The target is an acylphosphatase from Campylobacterota: MEWYRFIIHGRVQGVFYRKFVSQALMRKQIKGYIQNLPDDTVEVVVEIFDDDFDSVMKILKEGSPLSSIDEITYEIIDDAQFNTDGFEIRY

The starting binder is a nanobody (VHH): QVQLVESGGGSVQPGGSLRLSCVVSGYGFIIRAMGWFRQVPGKGLEWVSGIKWDSGTKYYADSVKGRFTISQDNAKNTVYLQMNSLKPEDTAMYYCAAVLLDPSTGKYQEYWGKGTQVTVSS

This is the structural model for those sequences.
């Protein structure tokens, strides 16, 4: 298992992106969080097996009905500054 | 000055039906999408259904497919949720939500109603 940090670029704030993505990830019982960043991007941090990567990426690309994805970047991160028992939306 | 006002909530027995309505009032906006979320006390918001305003494309959570129908009346700035075959699990506060374009800023904003209670019990 690794911690992945995704940054989603596009029309992703003010379009219910966090709500739709969080619901999809919660259904898969994935731990982590999602939040809007000040630069109009969305950050998603999840703890997943490498086998789950493609399914998470599909969820992030699908987003919400009005979202538009320009680019998704990612990195594997060390377990840093959060503790969560599930998936949460941070504000 | 934008307000979303839900109506149509109430109590019903299992297997019953209810129709929720939500009206967007105010000016200086363009409706892009509307939808419904619900919340059971002690749990997070769950998305239920949505509709793109231009195309009328409809979306449903798996838990309500085949039972709930979303529809729109563009002339009245109103979205509806027809809820059939209601189950005790559908008991929740139902919130109308809208994505509105502010033409003065070019930005999209999410607006929420105050909610309408739906209770399904014998």
């Amino acid at each position: 298992m690794e911690w992945y940090r995704f940054i989603i670029h596009g029309r992703v704030q003010g379009v219910f992106y966090r709500k739709f993505v969080s619901q999809a990830l919660m259904r898969k019982q994935i731990k982590g969080y999602i939040q809007n960043l000040p630069d109009d991007t969305v950050e998603v941090v999840v703890e997943i097996f490498d086998d789950d990567f493609d399914s998470v990426m599909k969820i992030l690309k699908e987003g919400s009905p009005l979202s538009s994805i320009d680019e998704i970047t990612y990195e594997i991160i060390d377990d840093a500054q959060f503790n969560t028992d599930g998936f949460e939306i941070r504000y | 000055q934008v307000q979303l006002v839900e109506s149509g909530g109430g109590s019903v027995q299992p297997g019953g039906s209810l129709r929720l309505s939500c009206v967007v009032s105010g000016y200086g906006f363009i409706i892009r999408a509307m939808g419904w979320f619900r919340q059971v006390p002690g749990k997070g918001l769950e998305w239920v259904s949505g509709i793109k305003w231009d195309s009328g494309t409809k979306y449903y959570a798996d838990s309500v497919k085949g039972r709930f129908t979303i529809s729109q009346d563009n002339a009245k700035n109103t979205v509806y949720l027809q809820m059939n075959s209601l189950k005790p699990e559908d008991t929740a506060m139902y919130y109308c939500a809208a994505v509105l374009l502010d033409p003065s800023t070019g930005k999209y904003q999410e607006y929420w109603g105050k909610g309408t209670q739906v209770t399904v019990s014998s």

The site takes in the target's loop from Arg11 to Phe16, the following helix with Lys19 and Phe20, and a second loop bearing Pro65 and Leu66. At the start, the binder's Phe37, Ala97, Val99, Glu110 and Trp112 gather around target Phe16, while CDR2 lies against the second loop. Numbering runs sequentially along each chain and follows no antibody scheme. All structures and effects on binding described here are computed, not measured.

## Variant 1: E110T

E110T, in CDR3, is predicted to be damaging and is dropped. The binder's Glu110 lies against target Gly14 and Phe16 and hydrogen-bonds to the backbone of Val15 and Phe16. Threonine is probably too short to reach that backbone, though the variant cannot be placed reliably enough to tell.

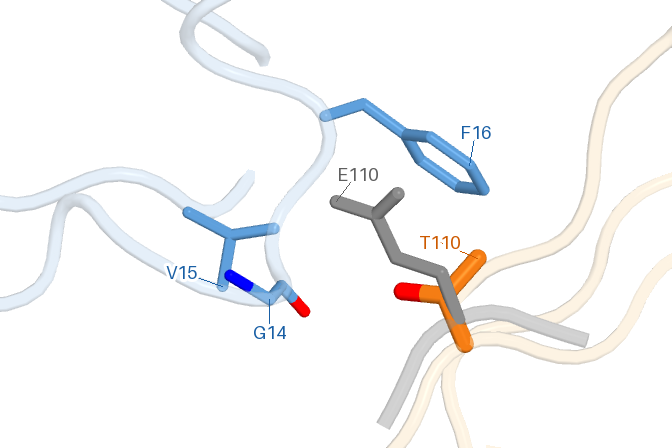
E110T laid onto the earlier pose beside target Gly14, Val15 and Phe16, with the old side chain gray, the new one orange and target residues blue. Throughout, dashed lines are the polar contacts of just the one model drawn; the discussion ignores those that don't recur across predictions.

## Variant 2: R32M

R32M, in CDR1, is predicted to be tolerated, with no gain. Arginine and methionine both only graze target Leu66, so the charge seems to matter little in this pose. The binder keeps Arg32.

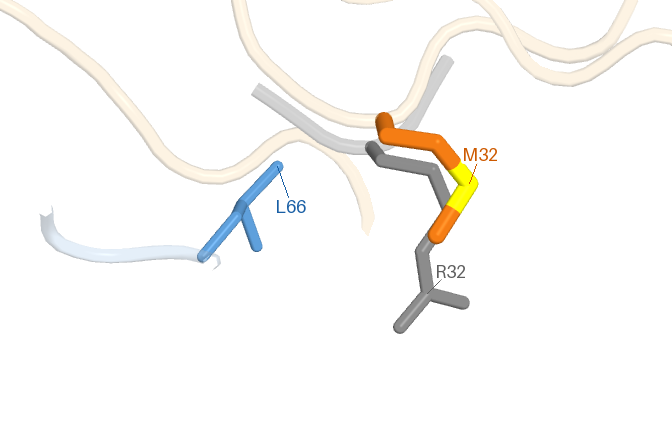
R32M with target Leu66.

## Variant 3: Y108L

The CDR3 mutation Y108L is computed to be neutral. The binder's Tyr108 rests on target Arg11, and leucine keeps that contact while adding Val15. A sizeable hydrophobic side chain can apparently stand in for the ring, but without an advantage it is not adopted.

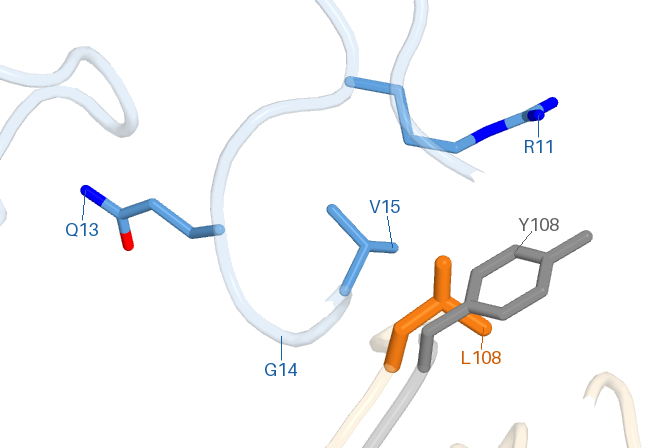
Y108L with target Arg11, Gln13, Gly14 and Val15.

## Variant 4: A33P

With A33P in CDR1, the nanobody is expected to be a weaker binder. Its Ala33 touches target Leu66, and the proline variant has no dependable pose. Proline removes a backbone NH and restricts the chain, which may distort the loop. Alanine stays.

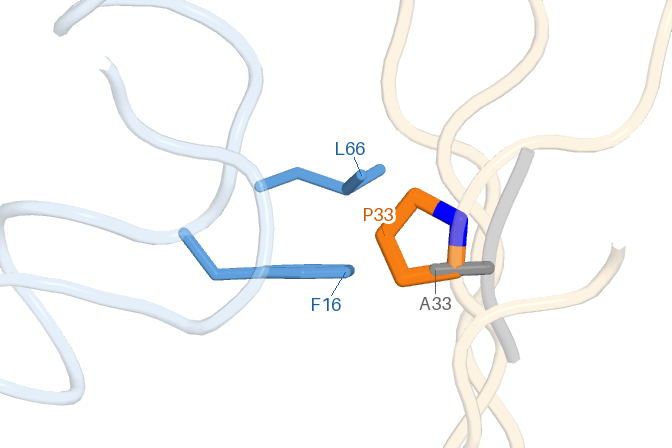
A33P laid onto the earlier pose, with target Phe16 and Leu66.

## Variant 5: Y59H

Y59H, in CDR2, is predicted to weaken binding and is set aside. The binder's Tyr59 sits against target Pro65, a common pairing of aromatic ring and proline. The smaller, more polar histidine may cover it less well, but its placement is uncertain.

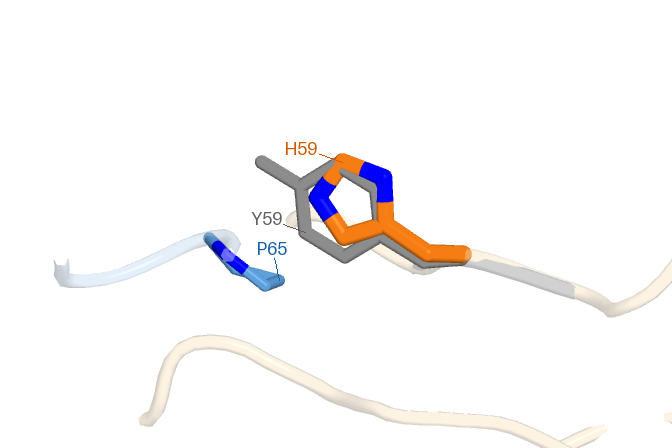
Y59H laid onto the earlier pose, with target Pro65.

## Variant 6: A97L

A97L, at the base of CDR3, is computed to be unfavorable. The methyl of binder Ala97 already meets target Phe16, so leucine plausibly crowds the ring, although no trustworthy pose shows this. The starting sequence remains the working design.

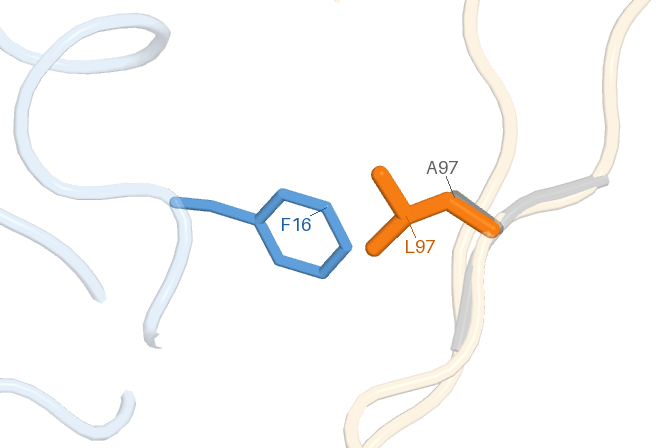
A97L laid onto the earlier pose, with target Phe16.

## Variant 7: R32K/V99A

The pair R32K/V99A is predicted to strengthen binding and becomes the working design. Binder Lys32 brushes target Leu66, as the arginine did. In CDR3, Val99 contacted both target Phe16 and Leu66, whereas Ala99 keeps only Phe16. Elsewhere, binder Glu110 gains a salt bridge to target Arg18. Less bulk at 99 may let CDR3 settle closer, but neither mutation is tested alone, so the credit belongs to the pair.

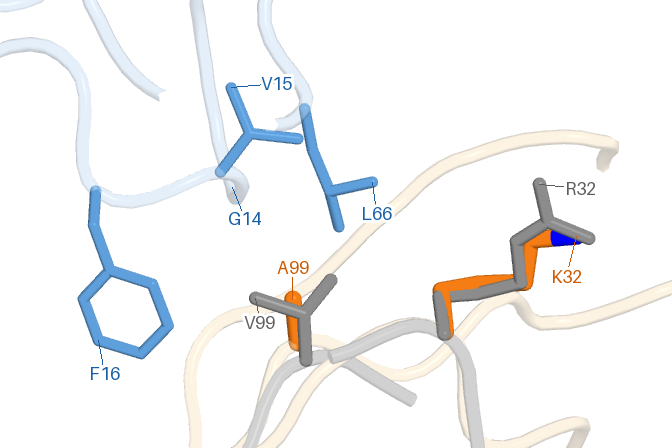
R32K/V99A with target Gly14, Val15, Phe16 and Leu66.

## Variant 8: Y108E

Y108E is predicted to be damaging and is not kept. In the working design, Tyr108 now spreads over target Arg11, Gly14, Val15 and Leu66. Glutamate might seem a partner for Arg11, yet the variant finds no convincing pose. Given that leucine was tolerated earlier, nonpolar surface probably matters more here than charge.

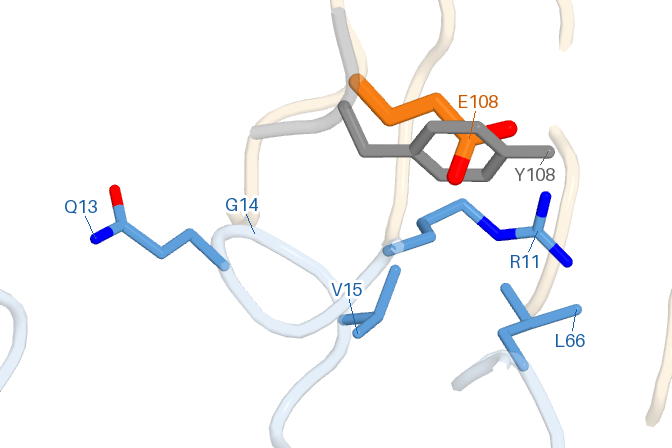
Y108E laid onto the earlier pose, with target Arg11, Gly14, Val15 and Leu66.

## Variant 9: A99F/Y111D

A99F/Y111D, both in CDR3, is computed to be strongly unfavorable and is discarded. Binder Ala99 lies against target Phe16, which Tyr111 scarcely reaches. Phenylalanine could overfill the space and aspartate could unsettle the loop, but the pose is unreliable and the two effects cannot be separated.

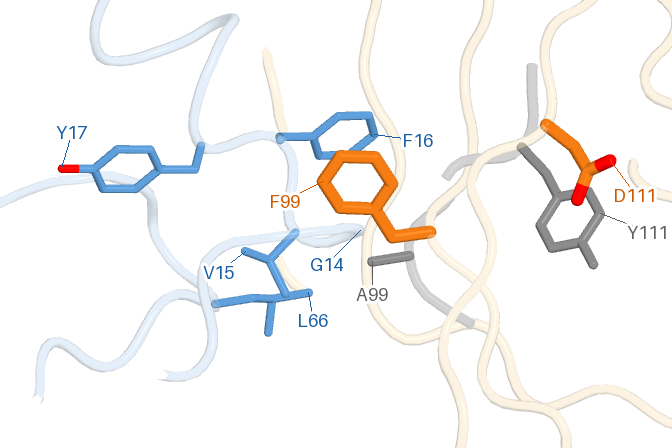
A99F/Y111D with target Gly14, Val15, Phe16, Tyr17 and Leu66.

## Variant 10: K32M/E110F

K32M/E110F is expected to give a much weaker binder, so both mutations are dropped. Binder Lys32 only skims target Leu66, whereas Glu110 hydrogen-bonds to the backbone of target Phe16 and pairs with Arg18. Phenylalanine can make neither polar interaction. That makes it the likelier cause, though with two mutations and no secure pose, methionine may share the blame.

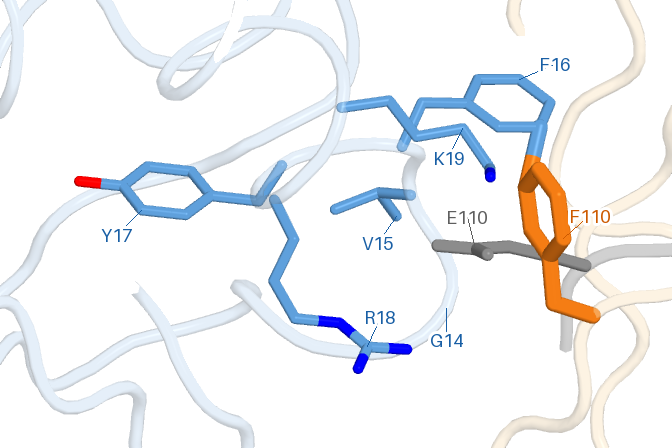
E110F with the target stretch from Gly14 to Lys19.

## Variant 11: Y108N

Y108N is predicted to weaken binding, and the tyrosine stays. The variant's contacts are uncertain, but a short amide is unlikely to span target Arg11, Gly14, Val15 and Leu66 as the ring does. Since asparagine is uncharged, the problem it shares with glutamate is probably lost packing.

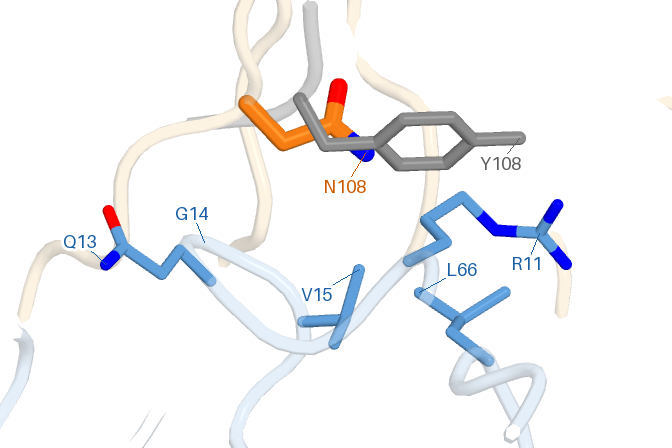
Y108N with target Arg11, Gly14, Val15 and Leu66.

## Variant 12: K52L

K52L, in CDR2, is predicted to be advantageous and joins the working design. Binder Lys52 lay along target Pro65 and Leu66 and hydrogen-bonded to the Pro65 backbone. Leucine gives up that bond and nestles against target Leu66 and Arg11, and the pose shifts.

The binder's Trp47 now reaches target Pro65 and Leu66, and its Tyr59 also meets Leu66. In exchange, binder Ala33, Phe37 and Leu45 lose their packing against target Leu66, Phe16 and Lys19, respectively. The hydrophobic cluster around Leu66 seems to outweigh those losses.

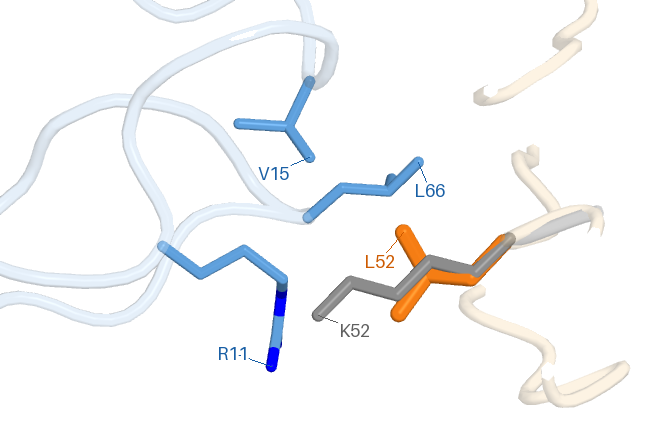
K52L with the old binder laid onto the new pose, beside target Arg11, Val15 and Leu66.

## Variant 13: A97V/A99I

A97V/A99I is computed to be unfavorable, and both alanines are retained. The larger side chains find no new partners: binder position 97 still meets target Phe16, and 99 meets Gly14 and Phe16. Target Lys19 gains packing from binder Phe37 and Glu110, plus a salt bridge with the latter, but binder Tyr108 loses a backbone hydrogen bond to target Arg18. The combined bulk may nudge CDR3 out of its better position.

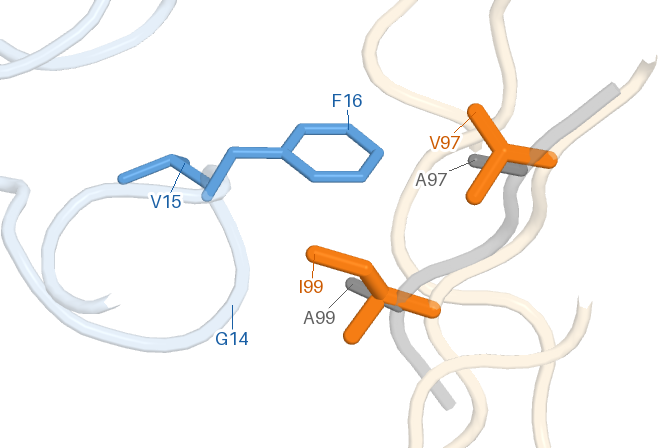
A97V/A99I with target Gly14, Val15 and Phe16.

## Variant 14: K32M

On its own, K32M is predicted to be damaging, so the binder keeps Lys32. Either side chain makes only glancing contact with target Gly14, which does not explain the result. Methionine was neutral in place of arginine, but in a different background and pose.

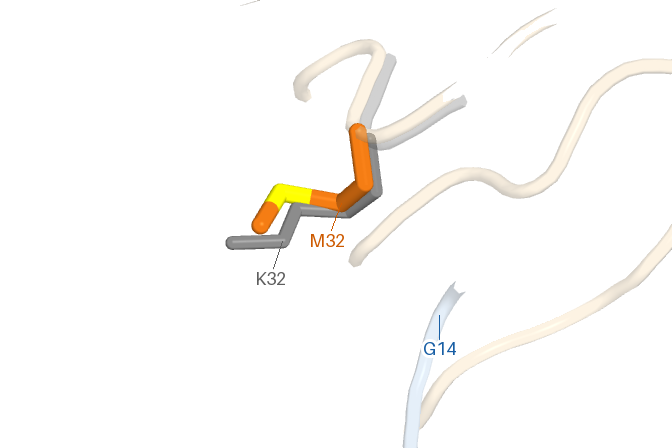
K32M with target Gly14.

## Variant 15: A99Y

A99Y is predicted to weaken binding greatly and is rejected. Binder Ala99 fits against target Gly14 and Phe16, and with tyrosine no credible complex emerges. This single mutation supports what the paired ones suggested, that there is little room at 99.

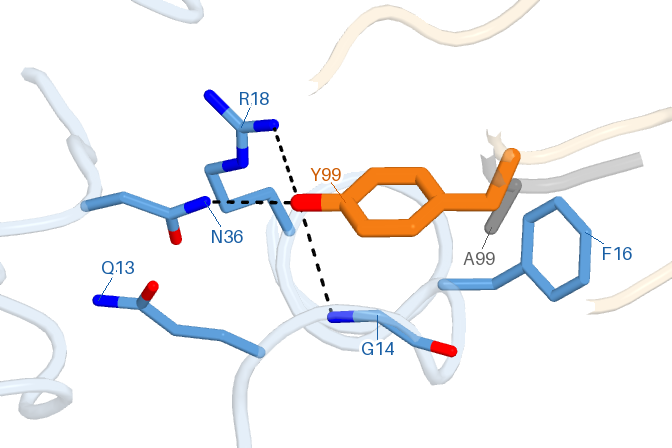
A99Y with target Gln13, Gly14, Phe16, Arg18 and Asn36.

## Variant 16: A33S

A33S is computed to be favorable and is carried forward. In the shifted pose, binder Ala33 only brushes target Gly14, Phe16 and Leu66. Serine makes a hydrogen bond to the Gly14 backbone. Glycine leaves its main chain accessible, and a small hydroxyl can probably exploit this without crowding.

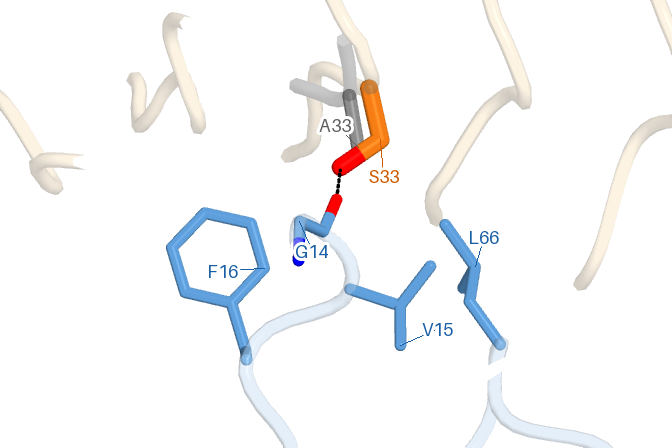
A33S with target Gly14, Val15, Phe16 and Leu66.

## Variant 17: I51L

I51L, in CDR2, is predicted to leave binding about the same and is not adopted. Both isomers lie at the fringe of target Leu66, so moving the branch point presumably changes little at the interface.

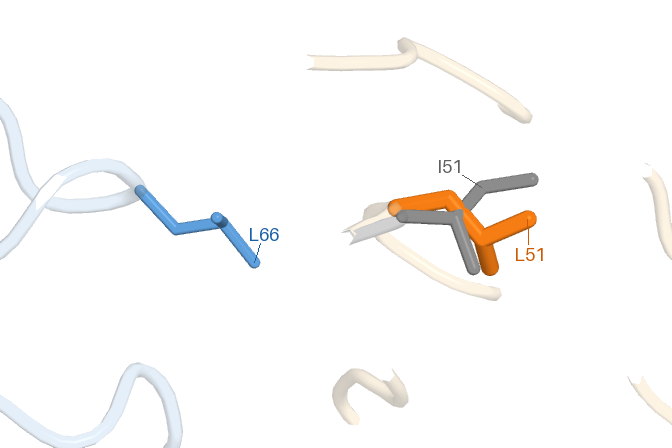
I51L with target Leu66.

## Variant 18: L101R

L101R, in CDR3, is predicted to be tolerated without benefit. Neither side chain holds a lasting contact with the target, which likely explains why so large a chemical change has so little effect. The binder keeps Leu101.

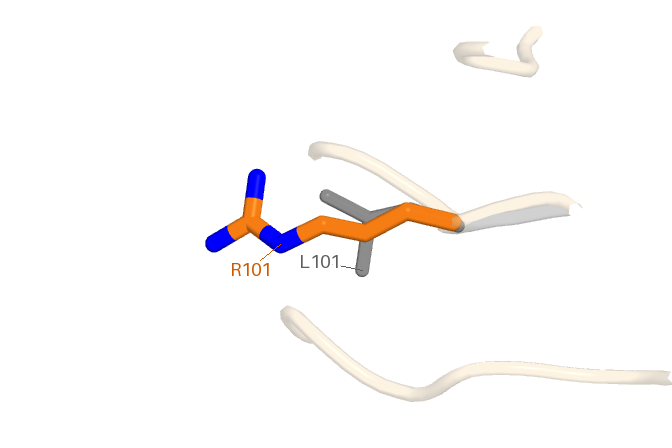
L101R, with no target residue near enough to draw.

## The resulting design

The best design carries R32K/A33S/K52L/V99A and has this sequence: QVQLVESGGGSVQPGGSLRLSCVVSGYGFIIKSMGWFRQVPGKGLEWVSGILWDSGTKYYADSVKGRFTISQDNAKNTVYLQMNSLKPEDTAMYYCAAALLDPSTGKYQEYWGKGTQVTVSS

It is expected to be a much stronger binder than the start, and its interface is modelled with confidence.

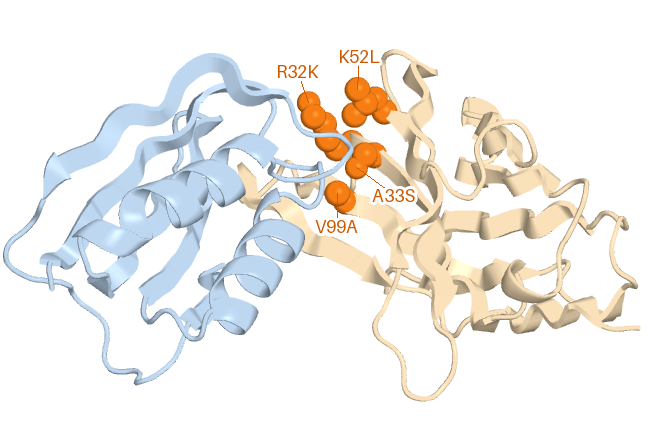
The whole final complex, with the target pale blue, the binder pale orange and side chains that differ from the start as orange spheres.

Against the target's Gly14 and Phe16, the predictions favor small binder residues: alanines at 97 and 99, and a serine at 33 that bonds to the backbone. Around target Leu66 they favor hydrophobic cover from binder Trp47, Leu52 and Tyr59, with Tyr59 also hydrogen-bonding to target Arg11. Along the helix, the binder's framework aromatics Phe37 and Trp47 meet target Phe20, and its Trp112 meets Lys19, though none of these three was varied.

The predictions also favor a large aromatic or hydrophobic residue at binder position 108 and glutamate at 110, both probed only before the pose shifted. In the final model, Tyr108 lies on target Gln13 and Gly14 with a backbone hydrogen bond to Arg18, and Glu110 rests on Phe16. Lysine is preferred to methionine at binder position 32, for no evident reason. The binder changes to avoid, as modelled, are added bulk at 97 or 99, above all an aromatic ring at 99, along with short polar residues at 108, loss of Glu110, proline at 33 and histidine at 59.